User: The target is a bacterial ArsR/SmtB family transcription factor: MKELLNYTAAINDEVRLQLLAFLHLHKKLCVCELCESFNMIQSRISRHLKILKNANLLISTRNKAYIYYEINYENKHINVFLSLINDFDLKLPKLKKIECKD

The starting design is a 93-residue minibinder: DDREYFDLFERIAEEYIAAAEKTPSPDEEEAQSLKHNLFVAALMLQLFMLEMAEKPELTEEDRELMRKARKTLPRVKRAAREVDRKAAERAAQ

This is the structural model for those sequences.
Amino acid sequence: MKELLNYTAAINDEVRLQLLAFLHLHKKLCVCELCESFNMIQSRISRHLKILKNANLLISTRNKAYIYYEINYENKHINVFLSLINDFDLKLPKLKKIECKD
Amino acid sequence: DDREYFDLFERIAEEYIAAAEKTPSPDEEEAQSLKHNLFVAALMLQLFMLEMAEKPELTEEDRELMRKARKTLPRVKRAAREVDRKAAERAAQ
């Protein structure tokens, strides 16, 4: 049950819930694309992403100057999240695709 | 313990269902907020049932808690659909 508590604390935030659903929909995105899509400054988005990564819900990779995030599909709790996501028709922002240069 | 986790999650679910019922004509922002809360409640209940099902042995109390969670989950989902219906009615006014 301690792992369950850590997971619930990480997802008990509307922006973090949206970030998980958004990354599942659009897969691997850089921090800049998330900032533009959510219309939020980088420090705010990065704080949310760090919380989710520390809970093992996201994986980050660095490609030169850019940090990319994606869902950690090895996490068993993510499958429960994904099974519920469509039942609730949660609104997500539109992807604002930008070129993340190497 | 598992009983304390169940009591917390059940209480959260009942609170969010009640909040949705007390909002007869939600606007778009209210509807999204209510649905996000109901989604979290549903997730907590379903994760609770998953964690309980992985125990090597279940007591009769454990089985009762899982039965209660299984009955509450459809109520949470139904409340979310009702939020959508009420929001659609408001938008049509």

How does it sit?

Reply: All structures and binding outcomes here are model outputs, not measurements. The binder's second helix lies across a largely hydrophobic surface, with F39, L43 and L47 against target residues including L4, I11, V80, F81 and L84. Its first helix covers the target's N-terminus, and its third reaches target F88. Each variant is compared with the parent, the best design so far.

User: Does Y5R+Q46N lose affinity?

Reply: Yes, the predicted loss is large. In the first helix, arginine keeps target M1 but loses the tyrosine's packing on L5. In the second, the shorter asparagine keeps target V80 but gives up L84. Both thin the hydrophobic coverage.

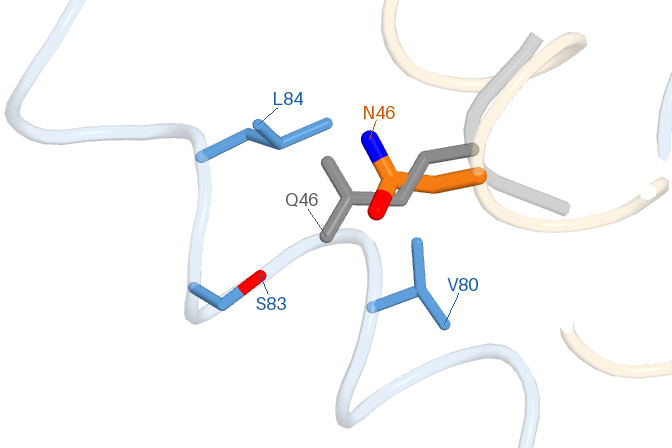
Q46N beside target V80, S83 and L84, with the old side chain gray, the new one orange and target residues blue. Only one of the repeated predictions is pictured each time, with dashes for its possible hydrogen bonds; a bond that most other predictions lack is treated as absent in the text.

User: Does Y5R+L47V+K77R reduce affinity?

Reply: Yes, modelled affinity drops sharply. R5 trades target M1 and L5 for L4, while V47 keeps the leucine's partners and adds Y7. Third-helix R77 retains the salt bridge to target D87 but leaves F88. Y5R recurs, though never alone.

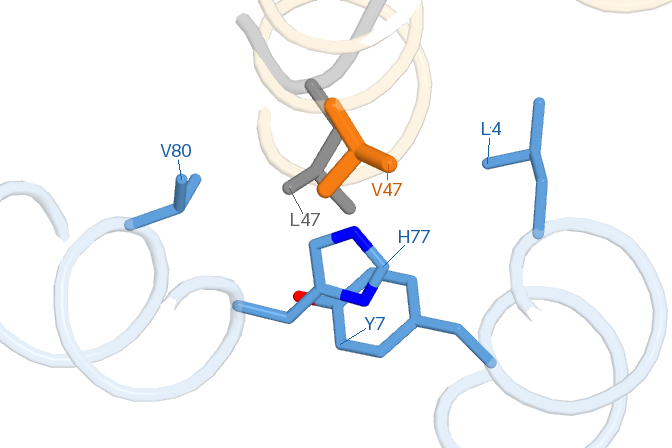
L47V among target L4, Y7, H77 and V80.

User: If built, would Q32E+T72V beat the parent?

Reply: Most likely, by the prediction, so it becomes the parent. E32, early in the second helix, keeps the glutamine's packing and backbone hydrogen bond with target K91, and its charge may suit that lysine. Position 72 has no steady target contact either way. The contacts don't settle which helps.

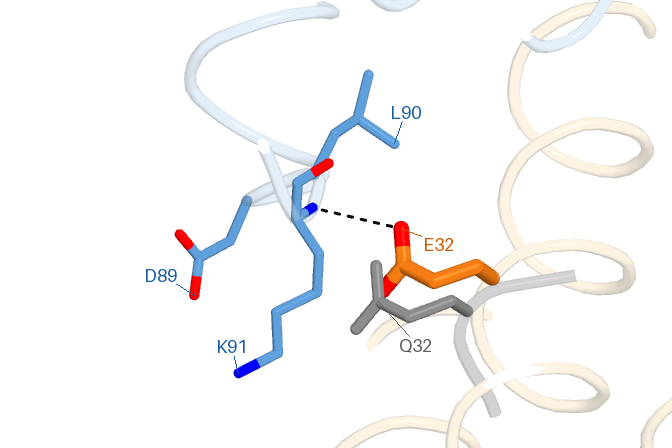
Q32E near target D89, L90 and K91.

User: Tighter or looser after D7E+Q46L+M49R?

Reply: Looser, in the model. L46 adds target L84 to the glutamine's V80 contact, and positions 7 and 49 make no steady contact before or after. Binder Y5 and L43 lose target L5 and T8 respectively, but the cause is unclear.

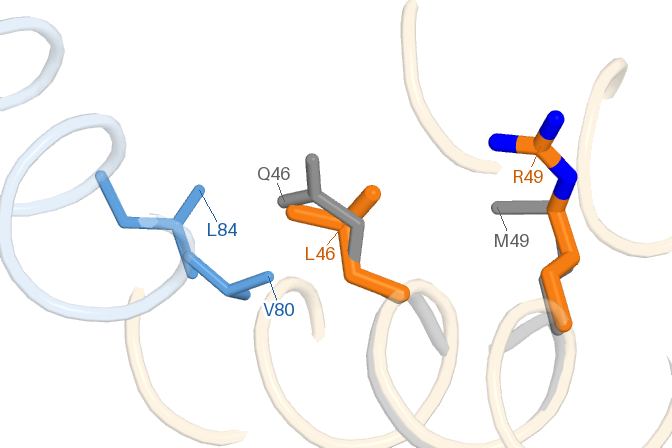
Q46L and M49R with target V80 and L84.

User: Is F48Y+E51K a help, a hindrance or neither?

Reply: A predicted hindrance. Y48 rests on target M1 as phenylalanine does. Late in the second helix, K51 turns a like-charge approach to target E3 into a salt bridge, but loses the hydrogen bond to M1's backbone. Better charge matching is not enough here.

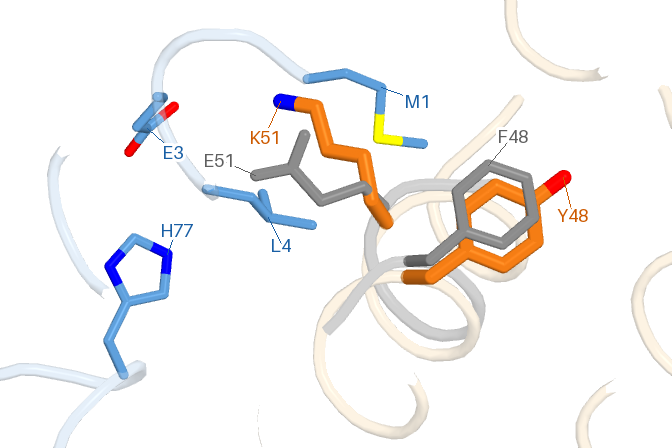
E51K and F48Y near target M1, E3, L4 and H77.

User: How does E32N+K35E+L43E affect recognition?

Reply: Predicted recognition suffers severely, with no reliable binding arrangement. The parent's L43 nestles among target T8, I11, F81 and L84, where burying a charge is probably costly. The backbone hydrogen bonds from E32 to target K91, and K35 to target F88 and D89, are also at stake.

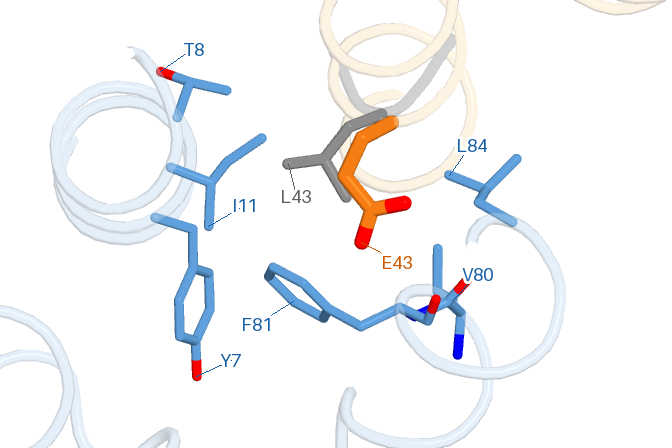
L43E overlaid on the parent's pose, among target T8, I11, F81 and L84.

User: Does H36D+D84E lose affinity?

Reply: Yes, heavily, the model says. H36 hydrogen-bonds to the backbone of target I11 and D13 and lies against N12, D13, E14 and L17. Aspartate keeps only E14, a like charge, which plausibly hurts. Binder position 84 stays acidic beside target D89.

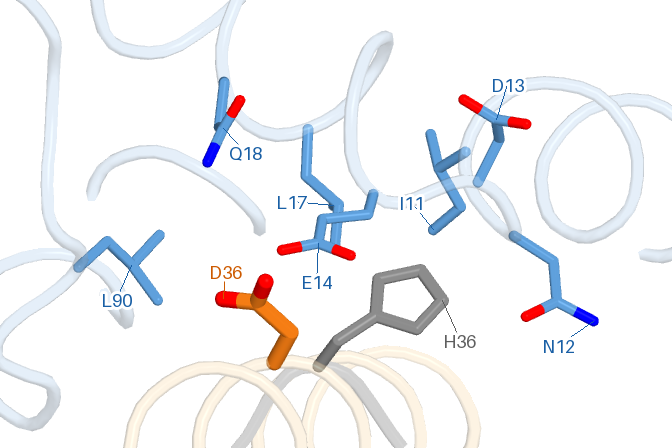
H36D by target I11, N12, D13, E14 and L17.

User: Does L43Y+Q46F+K77Y reduce affinity?

Reply: Yes, predicted affinity falls steeply, and the model cannot place the binder with confidence. Tyrosine's bulk and hydroxyl may fit poorly in L43's hydrophobic pocket. However, rings also replace Q46, over target V80, and K77, which pairs with target D87.

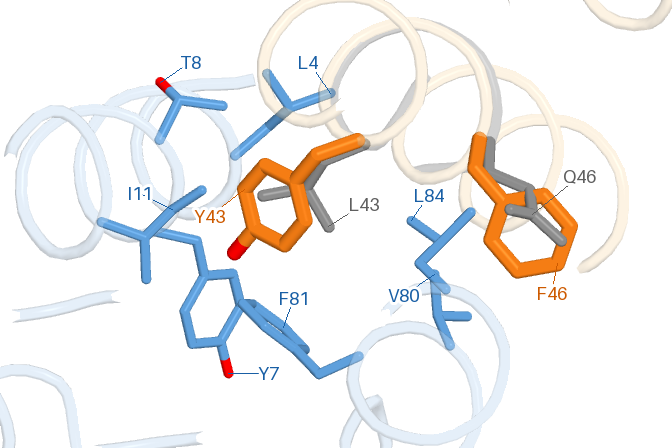
L43Y and Q46F superimposed on the parent's pose, with target I11, V80, F81 and L84.

User: Would F9E+S33M+E54Y outdo the parent?

Reply: Probably not; it is expected to fall far short. F9 covers target L4 and L5, S33 hydrogen-bonds to target E14, and E54 grazes target K76 and H77. None of the replacements holds a steady contact, so hydrophobic and polar anchors go together.

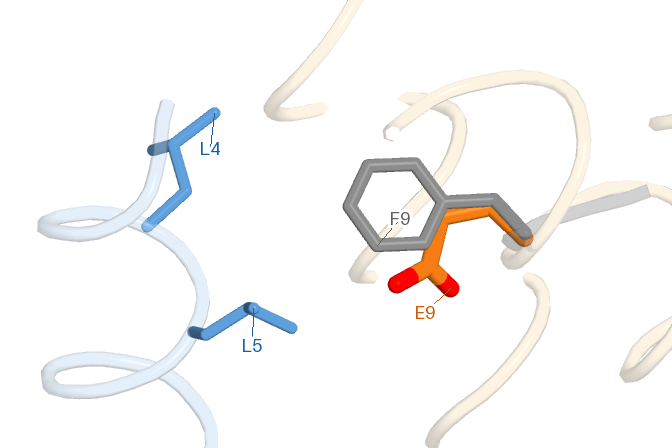
F9E beside target L4 and L5.

User: Tighter or looser with L47W+E54W?

Reply: Looser, as computed. W47 gains target T8, I11 and a hydrogen bond to H77's backbone, but loses F81. Binder F39 and L43 lose those same I11 and T8 contacts, so the ring may be displacing its neighbours. W54 only brushes target K76.

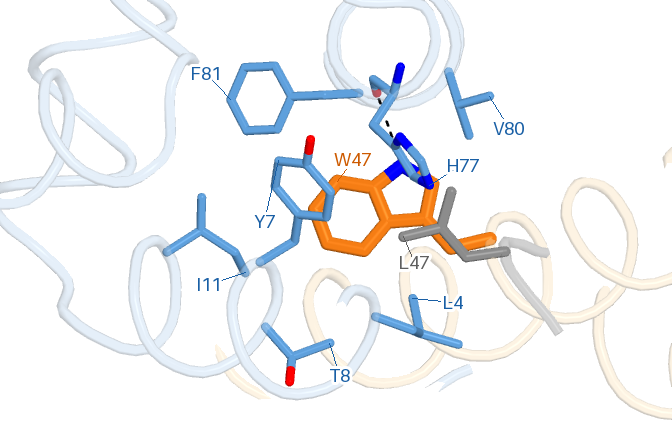
L47W among target L4, Y7, T8, I11, H77, V80 and F81.

User: What is the verdict on L43F+K77E?

Reply: A hindrance, in the prediction. F43 keeps the leucine's partners and adds target Y7 and V80, so the pocket can apparently hold this ring. E77 replaces the salt bridge to target D87 with like charges, a plausible cost that cannot be separated from the phenylalanine's effect.

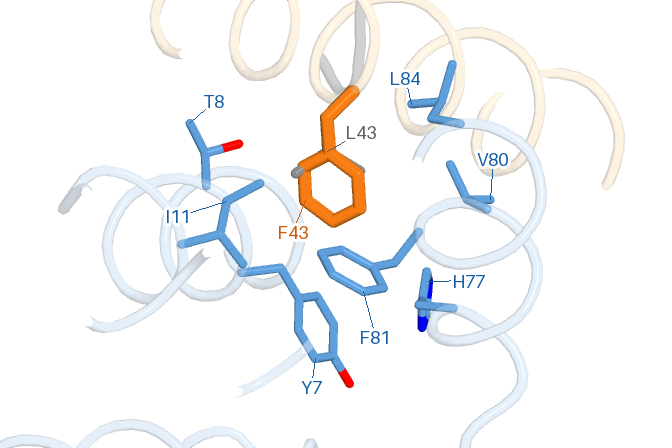
L43F surrounded by target Y7, T8, I11, V80, F81 and L84.

User: What does V40H+E54W+A80V do to recognition?

Reply: Modelled recognition suffers greatly. V40 just skims target I11 and N12, whereas histidine presses on both and on T8. W54 has no steady partner, and binder position 80 stays on target F88. Crowding is possible, but the contacts don't explain so large a drop.

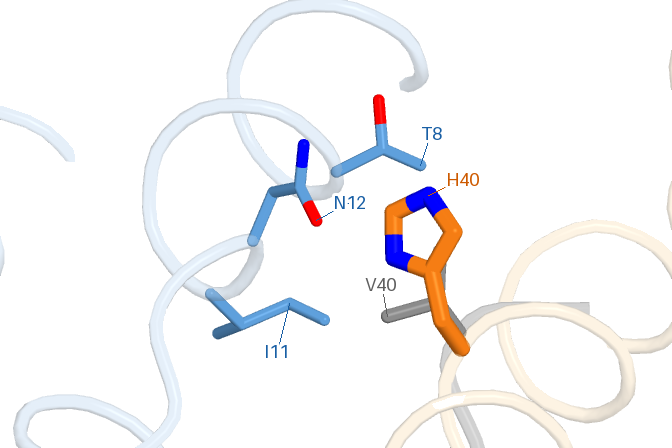
V40H next to target T8, I11 and N12.

User: Does L38A+L50E lose affinity?

Reply: Yes, a great deal is predicted to go. A38 still meets target F88, but offers less surface than leucine. L50 lightly touches target H77 and V80; glutamate only grazes V80, bringing charge to a hydrophobic edge. Either could matter.

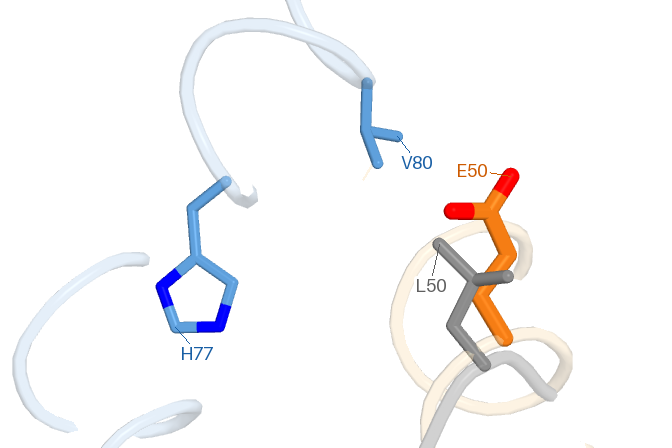
L50E near target H77 and V80.

User: Does Y5A+L38M reduce affinity?

Reply: Yes, computed affinity decreases. A5 keeps target M1 but loses L5, and M38 scarcely reaches target F88, where leucine sits firmly. Packing thins at both ends of the interface.

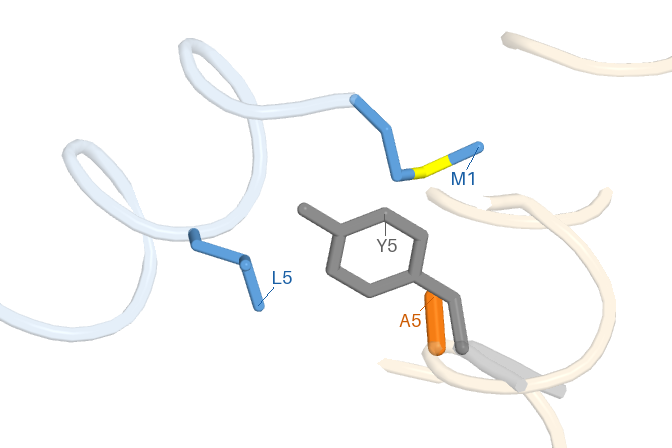
Y5A with target M1 and L5.

User: Would T23V+E51M+K77L beat the parent?

Reply: Most likely, the model suggests, and all three replacements carry forward. M51 leaves target M1 to lie against E3, L4 and Y7, removing a like-charge pairing. L77 exchanges the salt bridge to target D87 for packing on F88. Loop position 23 makes no steady contact either way. Hydrophobic coverage may account for the gain.

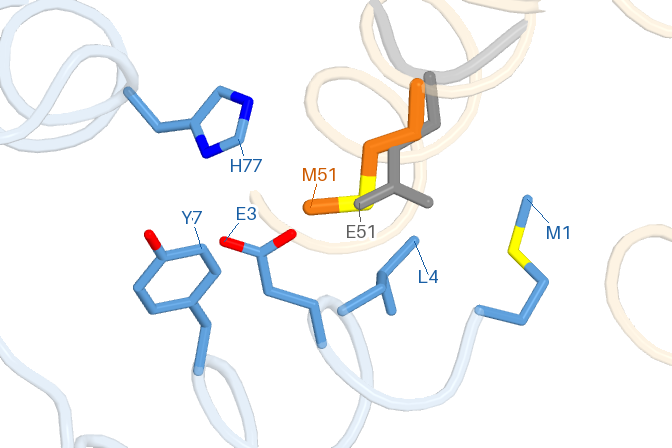
E51M among target M1, E3, L4, Y7 and H77.

User: Tighter or looser after E32D+L38F+M51Y?

Reply: Much looser, by prediction. The shorter D32 still touches target K91 but loses the backbone hydrogen bond. F38 stays on target F88. Y51 keeps target L4 but swaps E3 and Y7 for M1, perhaps because a rigid ring cannot follow methionine's path.

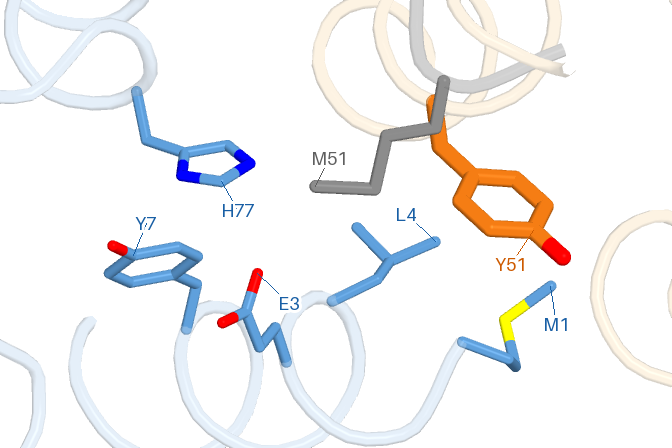
M51Y near target M1, E3, L4, Y7 and H77.

User: Does L43A+E54Y help or hinder?

Reply: It is predicted to hinder badly, leaving no dependable docked structure. Alanine probably leaves a cavity where leucine meets target T8, I11, F81 and L84. E54Y also removes the glutamate that now hydrogen-bonds to target H77.

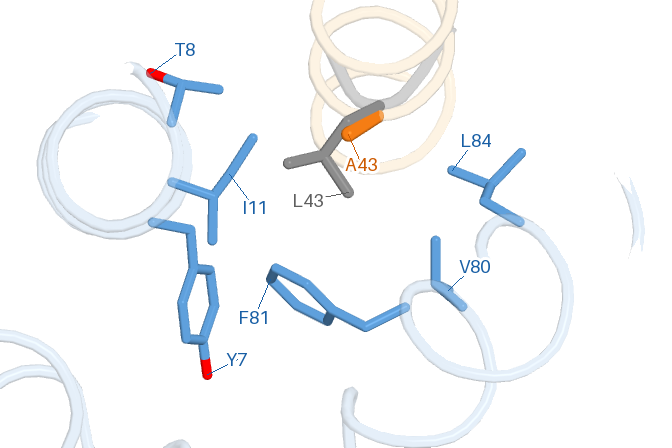
L43A placed on the parent's pose, among target T8, I11, F81 and L84.

User: How does M44Q+L50V affect recognition?

Reply: Predicted recognition improves, making this the parent. Q44 keeps the methionine's contact with target T8, a polar residue that may suit an amide. V50 settles onto target V80, which leucine hardly reaches, and binder M51 and E54 gain packing on target H77. Neither replacement can be credited alone.

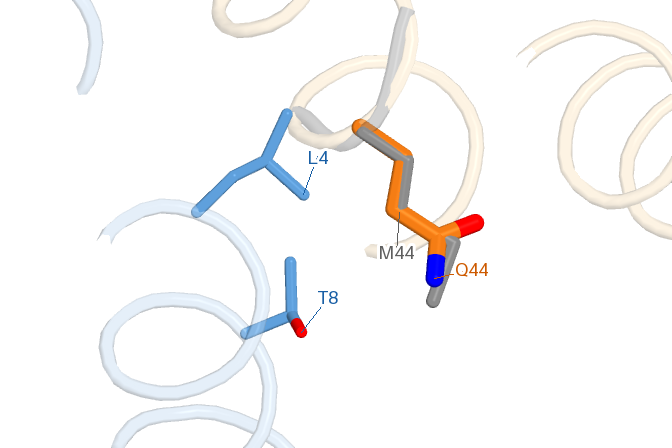
M44Q beside target L4 and T8.

User: Does H36Y+A80Y lose affinity?

Reply: Yes, the computed loss is large. Y36 hydrogen-bonds to the backbone of target D13 and E14 but gives up I11 and N12. Y80 adds a bond to target F88's backbone. Meanwhile binder E32 and K35 lose backbone hydrogen bonds and L38 leaves target F88, suggesting that the larger rings disturb this end.

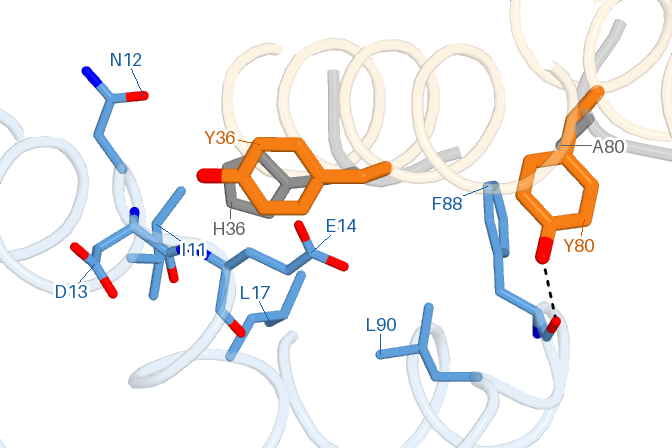
H36Y and A80Y with target I11, N12, D13, E14, L17 and F88.

User: Which design is best overall?

Reply: The one carrying T23V+Q32E+M44Q+L50V+E51M+T72V+K77L, confidently modelled and predicted to bind far better than the start: DDREYFDLFERIAEEYIAAAEKVPSPDEEEAESLKHNLFVAALQLQLFMVMMAEKPELTEEDRELMRKARKVLPRVLRAAREVDRKAAERAAQ

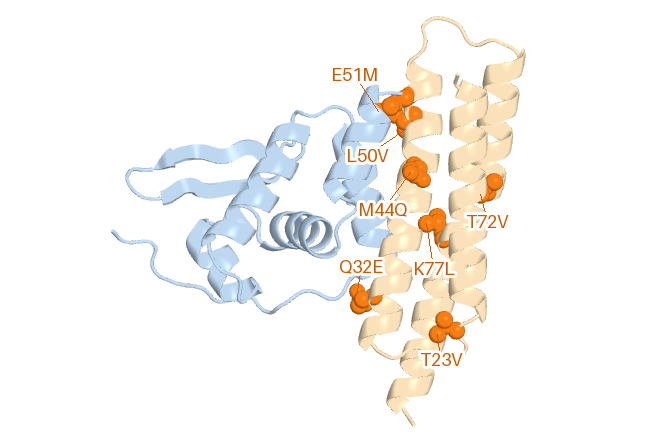
The final complex, with the target pale blue, the binder pale orange and side chains differing from the start as orange spheres.

User: What does this target want from a binder?

Reply: The predictions favor a hydrophobic second-helix face, with F39, L43 and L47 covering target L4, Y7, I11, V80, F81 and L84. Aromatic Y5 and F9 cover the target's N-terminus, while L38, L77 and small A80 surround target F88. Flexible, nonpolar M51 and compact V50 suit the end near target H77.

At the polar margins, the favored designs have H36 bonding to the backbone of target I11 and D13, E32 reaching target K91, K35 reaching target D89, Q44 on target T8 and E54 on target H77.

They disfavor charging or hollowing out position 43, placing acids against target E14 or D87, and adding bulky rings along the interface, even when these make more contacts. Because replacements always come in groups, each single-position preference remains an inference.